Refining an antibody Fv against a Maribacter STAS/SEC14 domain-containing protein

The target was a STAS/SEC14 domain-containing protein from Maribacter sp.

Target sequence: MSIAIKHKVFKDFLRVEFKGKRTPGEELEEGIAAWKQVADMARNTNLNRIMVVSRVKGRLPAESAFNITQSLDIIGWQVDFIIAGVVPDKIAFTNLSIFETIMQNLGYEGKIFEQEGDAKKWLLSI

Starting Fv, numbered sequentially along each chain: VH: QVQLVQSGAEVKKPGASVKVSCKASGYNTDFHLMHWVRQAPGQRLEWMGWIKLYNGKTKYSQKFQGRVTITRDTSASTAYMELSSLRSEDTAVYYCAGRPLSDISLSSSTYWGQGTLVTVSS VL: DIQMTQSPSTLSASVGDRVTITCRASQSIIKVLAWYQQKPGKAPKLLIYDASKLASGVPSRFSGSGSGTEFTLTISSLQPDDFATYYCQQGLDIPFTFGQGTKVEIK

This is the structural model for those sequences.
């Protein structure tokens, strides 16, 4: 796996950080594996508030992002999970807004942010 | 195995309200979202809204905003749709539709209720 | 709202014919497109989801293709059970709009 994951458990939420570089042609498989680890961590810590900070390099193709949102059963994403995504790169942030919409239309609580402080404030307010 | 069973047909006068129920029965009755969709005679299907059965959160089509209320009774695995201020153009078959919890990555609906005819006439 | 336009509105065909129905979205819906079959007096039945994935229990003569704004449902060899009305639906953004339908009739 070319995406490295580190995490920290707080009293009220799980913070996960993705680092590394995507492998061209394997973006879907790497993504599913990474998000499955996040879901496992949330279940194992009994936390449903999750912050994910993405510092991964390399483009995520739109088709791979779409297919990840269609793999939530394999990922093990639970309906009570609340996710705040932190995407500091503005181009990546703009490109991911459609997938925020898809997740919300599937009934999942989630929002993306450019800044970690804004994400934490939102995540803990709801 | 999984069935969505709706309440029976109703006849209403303009200005009244109607409340249609939708109960999940059979094996694996856990649903993530329950959608409400209507179909007027000879017309296309029209999405009205959904309810997230876990917490009761709803989203509505803007067309029905202010007139539609979707609710749930978690103890009975039942969703309800109430449409107020009825007009003759609200005459339609009303369906509930949803996905089992185990199939939550899909944006479409596998299970549909049998439909409830609501007739609005003076 | 994302508008969904089907063509043709009505199609006459014989058993064994290859049938193709087209659905166009007013803006890109990526692949968030479903196809439903509906017979008179019955609820819709899901045939295809995510533009091309066959729903459980649906015969393999049904297939779907497309992405973006243009989508196609194909029945490779029409059977008597396939005379029905077909609807596409986009699931990308609320309201989740349906096409106007395509009625497939016996010629």
């Amino acid at each position: 796996m070319s995406i490295a994951i580190k995490h920290k458990v707080f009293k009220d939420f799980l913070r996960v950080e993705f680092k590394g570089k995507r492998t061209p042609g394997e973006e879907l498989e790497e993504g599913i594996a990474a998000w499955k680890q996040v879901a496992d961590m949330a279940r194992n810590t009994n936390l449903n508030r999750i912050m994910v900070v993405s510092r991964v390099k390399g483009r995520l193709p739109a088709e791979s992002a779409f297919n990840i949102t269609q793999s939530l059963d394999i990922i093990g994403w639970q309906v009570d999970f609340i996710i705040a995504g932190v995407v500091p790169d503005k181009i990546a942030f703009t490109n991911l807004s459609i997938f925020e919409t898809i997740m919300q239309n599937l009934g999942y609580e989630g929002k993306i942010f450019e800044q970690e402080g804004d994400a934490k404030k939102w995540l803990l307010s709801i | 195995q999984v069935q969505l069973v709706q309440s029976g047909a109703e006849v209403k006068k303009p200005g009244a309200s109607v409340k249609v129920s939708c109960k999940a029965s059979g094996y694996n009755t856990d649903f993530h979202l329950m959608h409400w969709v209507r179909q007027a005679p000879g017309q296309r299907l029209e999405w009205m809204g959904w309810i997230k059965l876990y917490n009761g959160k709803t989203k509505y089509s803007q067309k029905f905003q202010g007139r539609v209320t979707i609710t749930r009774d978690t103890s009975a695995s039942t969703a309800y749709m109430e449409l107020s201020s009825l007009r003759s153009e609200d005459t339609a078959v009303y369906y509930c539709a949803g996905r089992p919890l185990s199939d939550i990555s899909l944006s479409s609906s596998t299970y549909w209720g049998q439909g409830t005819l609501v007739t609005v006439s003076s | 709202d994302i508008q969904m336009t089907q063509s043709p509105s009505t199609l006459s065909a014989s058993v064994g014919d290859r049938v193709t129905i087209t659905c166009r979205a007013s803006q890109s819906i990526i692949k968030v497109l479903a196809w439903y079959q509906q017979k008179p007096g019955k609820a819709p039945k899901l045939l295809i989801y995510d533009a091309s994935k066959l729903a459980s229990g649906v015969p393999s003569r049904f297939s779907g293709s497309g992405s973006g704004t243009e989508f196609t449902l194909t029945i490779s060899s029409l059977q008597p059970d396939d005379f029905a009305t077909y609807y596409c639906q986009q699931g990308l953004d609320i309201p989740f709009t349906f096409g106007q339908g395509t009625k497939v009739e016996i010629k």

Nothing here was measured; every structure and outcome is a computed prediction.

Design 1 made the heavy-chain swaps H32V+Y54K. H32 had rested against target V79, G107 and Y108 and hydrogen-bonded to the backbone of target L106, while Y54 lay on target V79 and D80. The modelled interface deteriorated. V32 kept only V79, and K54 hardly reached the target. Valine's side chain cannot hydrogen-bond and lysine lacks a flat ring, so either swap could have loosened the fit.

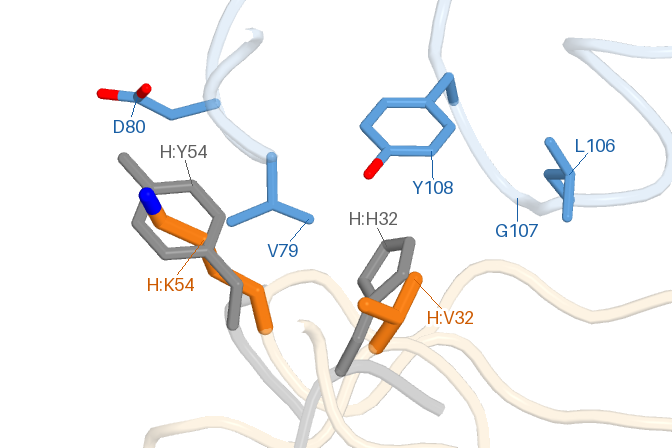
Heavy-chain H32V+Y54K, with old side chains in gray, new ones in orange, and target V79, D80 and L106 to Y108 in blue. Each close-up shows one of several predicted models, with close polar atoms joined by dashes; only those that persist from model to model count as bonds in the text.

Design 2, also built from the start, combined heavy-chain Y54P+K59N with light-chain D93G. Y54 had covered target V79 and D80, whereas K59 and D93 only grazed the target helix around N105. A weaker binder was expected. P54 held V79 but not D80, and heavy-chain L101 slipped off V79. Proline may have offered too little surface or strained the loop.

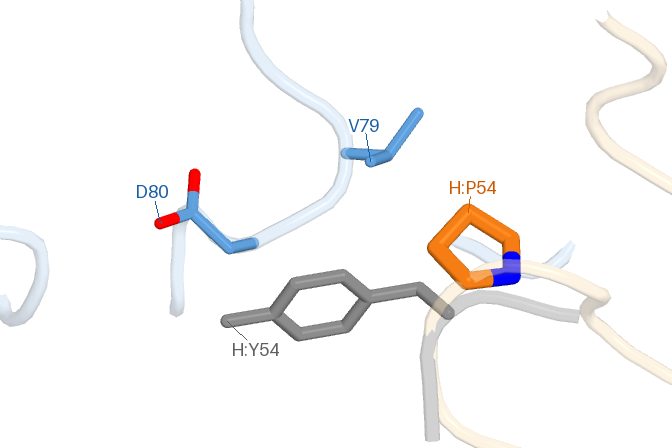
Heavy-chain Y54P beside target V79 and D80.

Design 3 tried heavy-chain Y54F+L106S, changing the same tyrosine and a leucine that had brushed target Q70 and L106. The modelled interface improved, and this design became the parent. F54 lay against target D80. Elsewhere, heavy-chain R99 hydrogen-bonded to the backbone of target L106, and heavy-chain I104 reached target L72 and Y108. Keeping a ring at 54 while shrinking residue 106 plausibly let the CDR-H3 loop settle closer.

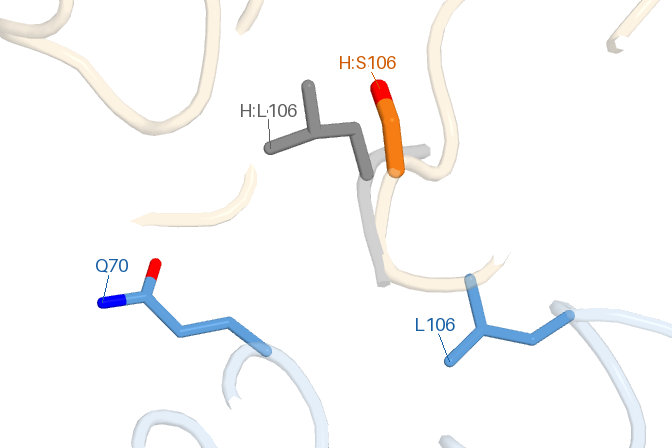
Heavy-chain L106S near target Q70 and L106.

Design 4 introduced heavy-chain L33V+S105G. L33 had touched target G107, and S105 had hydrogen-bonded to the backbone of target Q70 and L72. The modelled interface deteriorated, so the parent stayed. The shorter V33 scarcely met the target, and G105 bonded only to Q70, through its own backbone. Lost reach and a lost hydroxyl were both plausible costs.

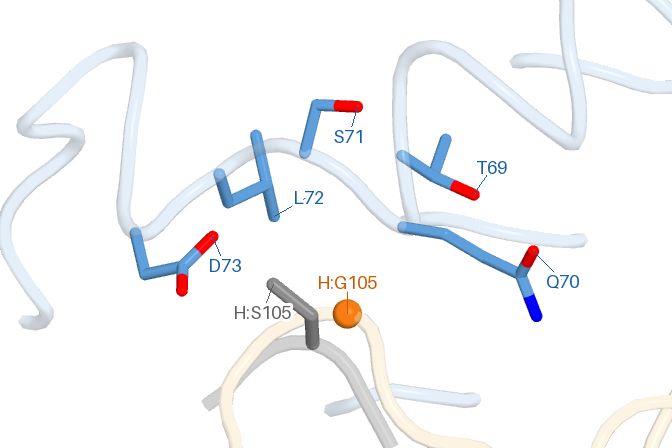
Heavy-chain S105G alongside target T69 to D73.

Design 5 carried heavy-chain F31N+S102L+I104R. F31 and S102 had made no lasting contact, while I104 touched target L72 and bonded through its backbone to target Y108. Expected to be a stronger binder, it became the parent. L102 nestled among target L72, W77, Q78, V79 and Y108, taking over the backbone bond to Y108. R104 formed a salt bridge with target D73, and N31 met target V79. Filling a largely hydrophobic patch with leucine was an appealing explanation, although the three swaps were not separated.

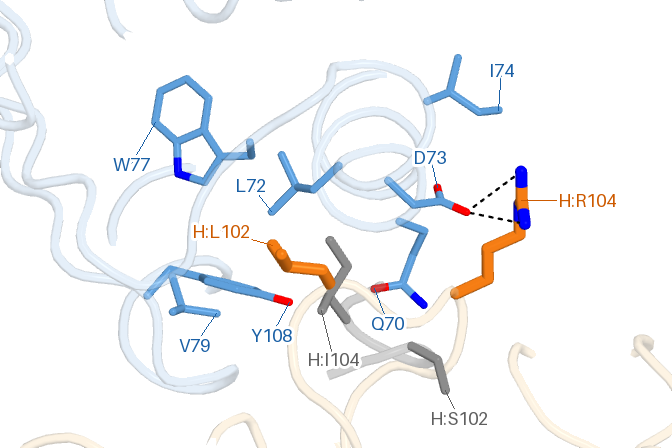
Heavy-chain S102L+I104R near target L72, D73, W77, V79 and Y108, with the old binder laid onto the new pose.

Design 6 paired heavy-chain L101I with light-chain K53R. L101 had leaned on target V79 and Y108, and K53 had no regular partner on the target. The result was expected to bind more weakly than the parent. R53 stayed unengaged. I101 gained a backbone hydrogen bond to Y108 as heavy-chain L102 lost its own, and heavy-chain R104 lost its salt bridge. Isoleucine branches next to the backbone, which may have shifted the loop.

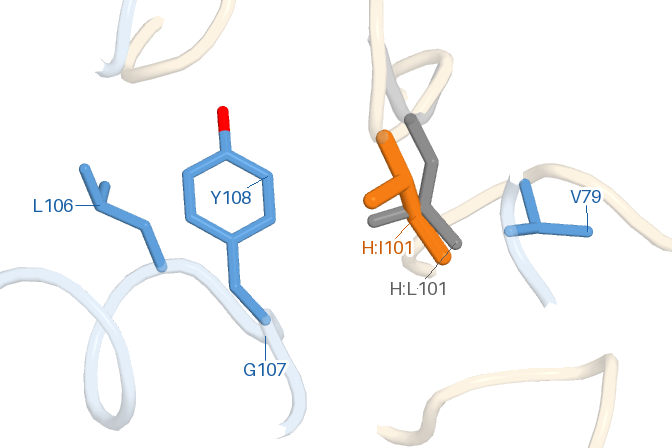
Heavy-chain L101I with target V79 and L106 to Y108.

Design 7 made the light-chain swaps D50E+I94N. D50 had touched target F66 and hydrogen-bonded to target Q70, while I94 skimmed target N105. The modelled interface improved, giving a new parent. Both new residues kept the old contacts, so these did not explain the gain. An indirect effect was possible: heavy-chain R104 traded its salt bridge for a hydrogen bond to target N67 and packing against Q70, though heavy-chain D103 also came near the like-charged target D73.

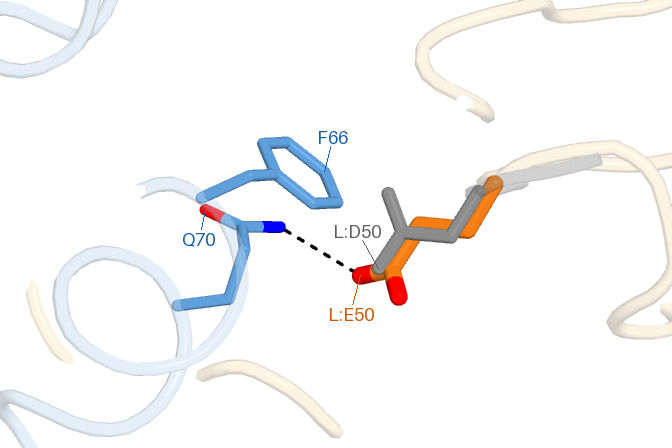
Light-chain D50E beside target F66 and Q70.

Design 8 tested light-chain K31L+D93L. K31 had formed a salt bridge with target E63, and D93 had sat at the fringe of target T101 and N105. The modelled interface deteriorated sharply. L31 lay against target E63 and F66, L93 remained peripheral, and light-chain E50 lost its hydrogen bond to target Q70. Nonpolar contact was probably a poor substitute for a charge pair.

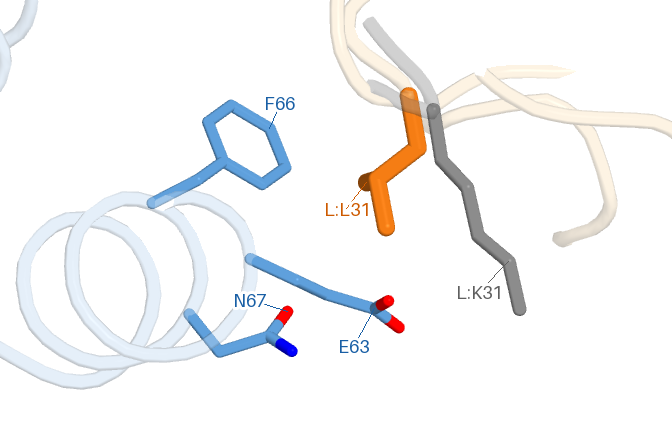
Light-chain K31L near target E63, F66 and N67.

Design 9 joined heavy-chain L101I+S105G to light-chain V32G. In this parent, L101 touched target G107 and Y108, S105 only grazed target D73, and V32 rested on target F66. A much weaker binder was expected. G32 nearly lost F66, I101 again took the backbone bond to Y108 from heavy-chain L102, and heavy-chain R104 lost its bond to target N67. The repeat of design 6's pattern suggested that isoleucine disturbed its neighbours.

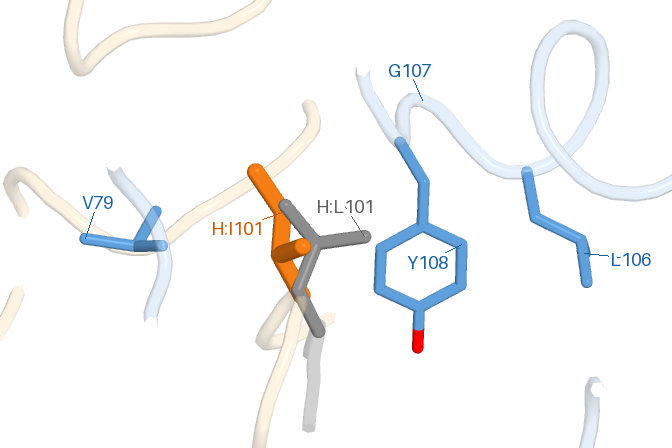
Heavy-chain L101I among target V79, L106, G107 and Y108.

Design 10 combined heavy-chain S105G with light-chain D93L. Both old residues had been marginal, S105 near target D73 and D93 near target T101 and N105. The modelled interface deteriorated greatly. The new residues were just as marginal, but heavy-chain R104 lost its bond to target N67 and its packing on target Q70. Glycine may have loosened the loop, though the contacts did not readily explain so large a drop.

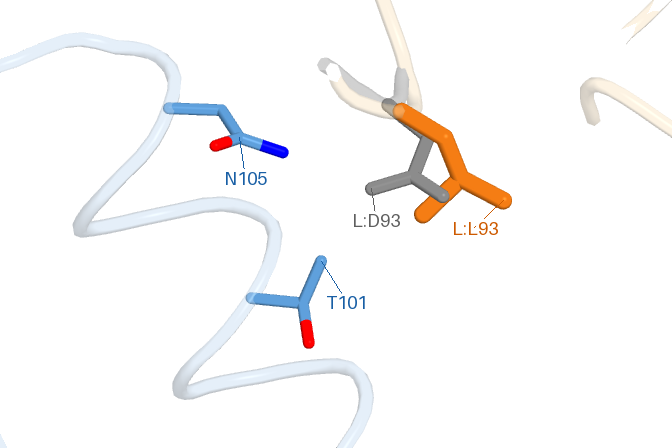
Light-chain D93L beside target T101 and N105.

Design 11 used heavy-chain S105G+S106A, replacing the serine near target D73 and a neighbour with no consistent contact. This one was expected to be a weaker binder. Both new residues brushed target Q70. Heavy-chain K59 came away from target Q104, and heavy-chain R104 again lost its bond to target N67, hinting that the serines helped shape the loop.

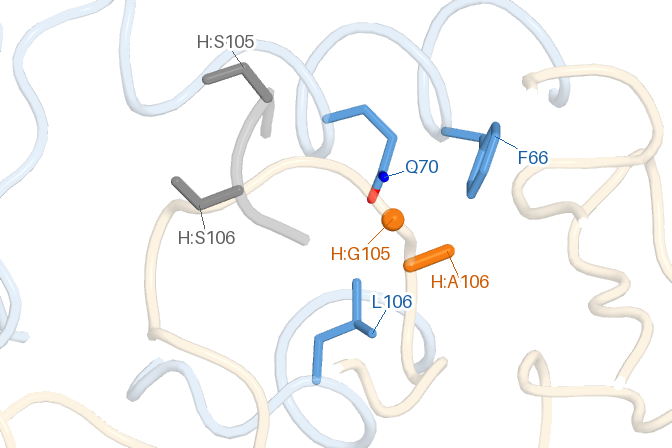
Heavy-chain S105G+S106A near target F66, Q70 and L106, with the old binder laid onto the new pose.

Design 12 brought together heavy-chain N31S+K57Q and light-chain N94E. K57 had made a salt bridge with target E109, while N31 and N94 lightly touched target V79 and N105, respectively. The modelled interface deteriorated severely. The Fv could not be placed reliably, so no new contacts could be read. Removing a positive charge and adding a negative one may have suited this acidic site poorly.

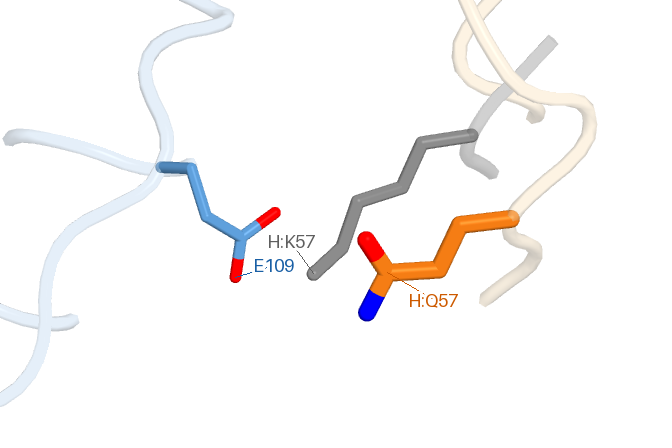
Heavy-chain K57Q with target E109.

Design 13 made heavy-chain L102M and light-chain I30H+F96T. L102 had filled the patch around target W77, I30 had touched target A62 and E63, and F96 had lain on target N105. The expectation was a far weaker binder. Again the model found no dependable arrangement. Altering three packing residues probably cost too much fit, but no single swap could be blamed.

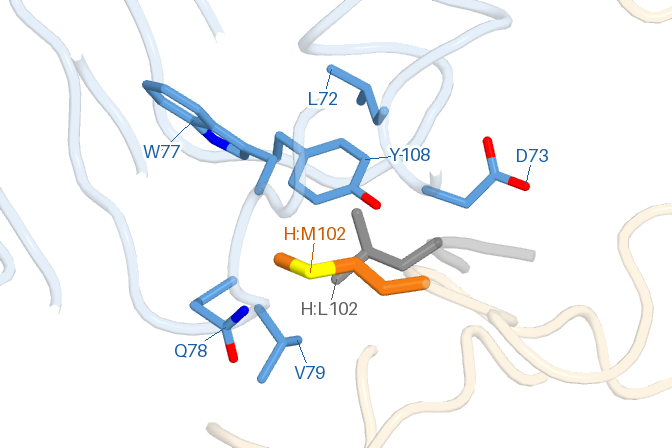
Heavy-chain L102M among target L72, W77, Q78, V79 and Y108.

Design 14 paired heavy-chain S105G, at the edge of target D73, with light-chain V32G, where valine had rested on target F66. The modelled interface deteriorated. G105 had no stable contact, G32 hardly reached F66, and heavy-chain R104 lost its bond to target N67, consistent with reduced packing and a looser loop. Design 9 differed only by also carrying heavy-chain L101I and fell further, which pointed to an added cost from that swap.

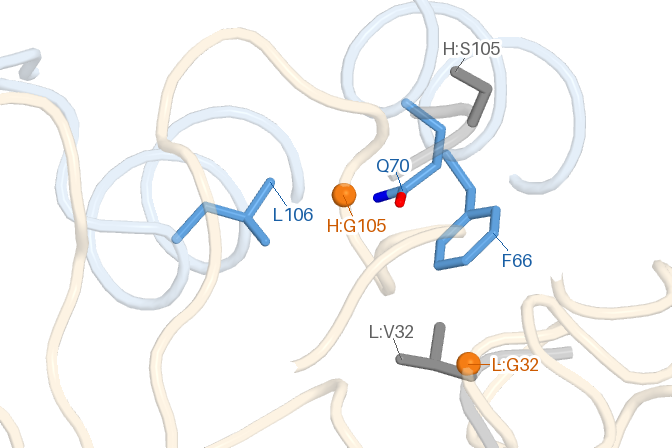
Light-chain V32G and heavy-chain S105G near target F66, Q70 and L106.

Design 7 was the best overall and was expected to be a much stronger binder than the start, with a confidently predicted interface. It carried heavy-chain F31N+Y54F+S102L+I104R+L106S and light-chain D50E+I94N.

Final sequence: VH: QVQLVQSGAEVKKPGASVKVSCKASGYNTDNHLMHWVRQAPGQRLEWMGWIKLFNGKTKYSQKFQGRVTITRDTSASTAYMELSSLRSEDTAVYYCAGRPLLDRSSSSSTYWGQGTLVTVSS VL: DIQMTQSPSTLSASVGDRVTITCRASQSIIKVLAWYQQKPGKAPKLLIYEASKLASGVPSRFSGSGSGTEFTLTISSLQPDDFATYYCQQGLDNPFTFGQGTKVEIK

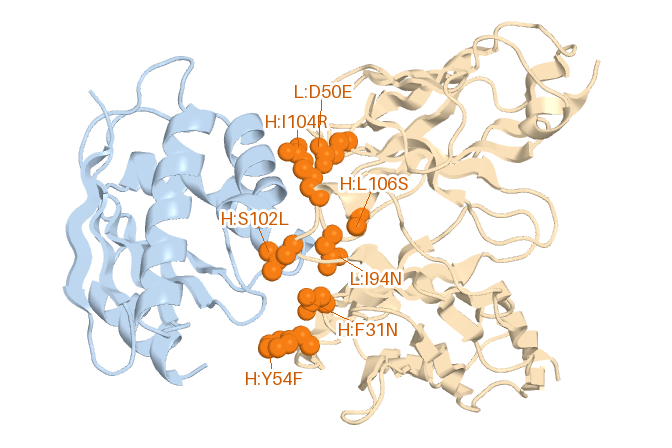
The whole final complex, with the target in pale blue, the binder in pale orange and side chains that differ from the start as orange spheres.

Because swaps came in groups, the preferences at single positions remained inferences. On the heavy chain, the predictions favored leucine at 102 in the hydrophobic patch of target L72, W77, V79 and Y108, leucine rather than isoleucine at 101, and arginine at 104 reaching target N67 and Q70. They also favored serines at heavy-chain 105 and 106 and an aromatic ring at heavy-chain 54 over target V79 and D80, while heavy-chain W50 and K52 hydrogen-bonded to the target backbone at N105 and G107.

Around this core, the favored design kept positive charges opposite target glutamates, with heavy-chain K57 at E109 and light-chain K31 at E63. It also kept nonpolar packing from light-chain I30, V32, L92 and F96, and a hydrogen bond from light-chain E50 to target Q70. The predictions disfavored designs that removed either of those salt bridges, replaced light-chain D93 with glycine or leucine, or put glycine at heavy-chain 105 or light-chain 32.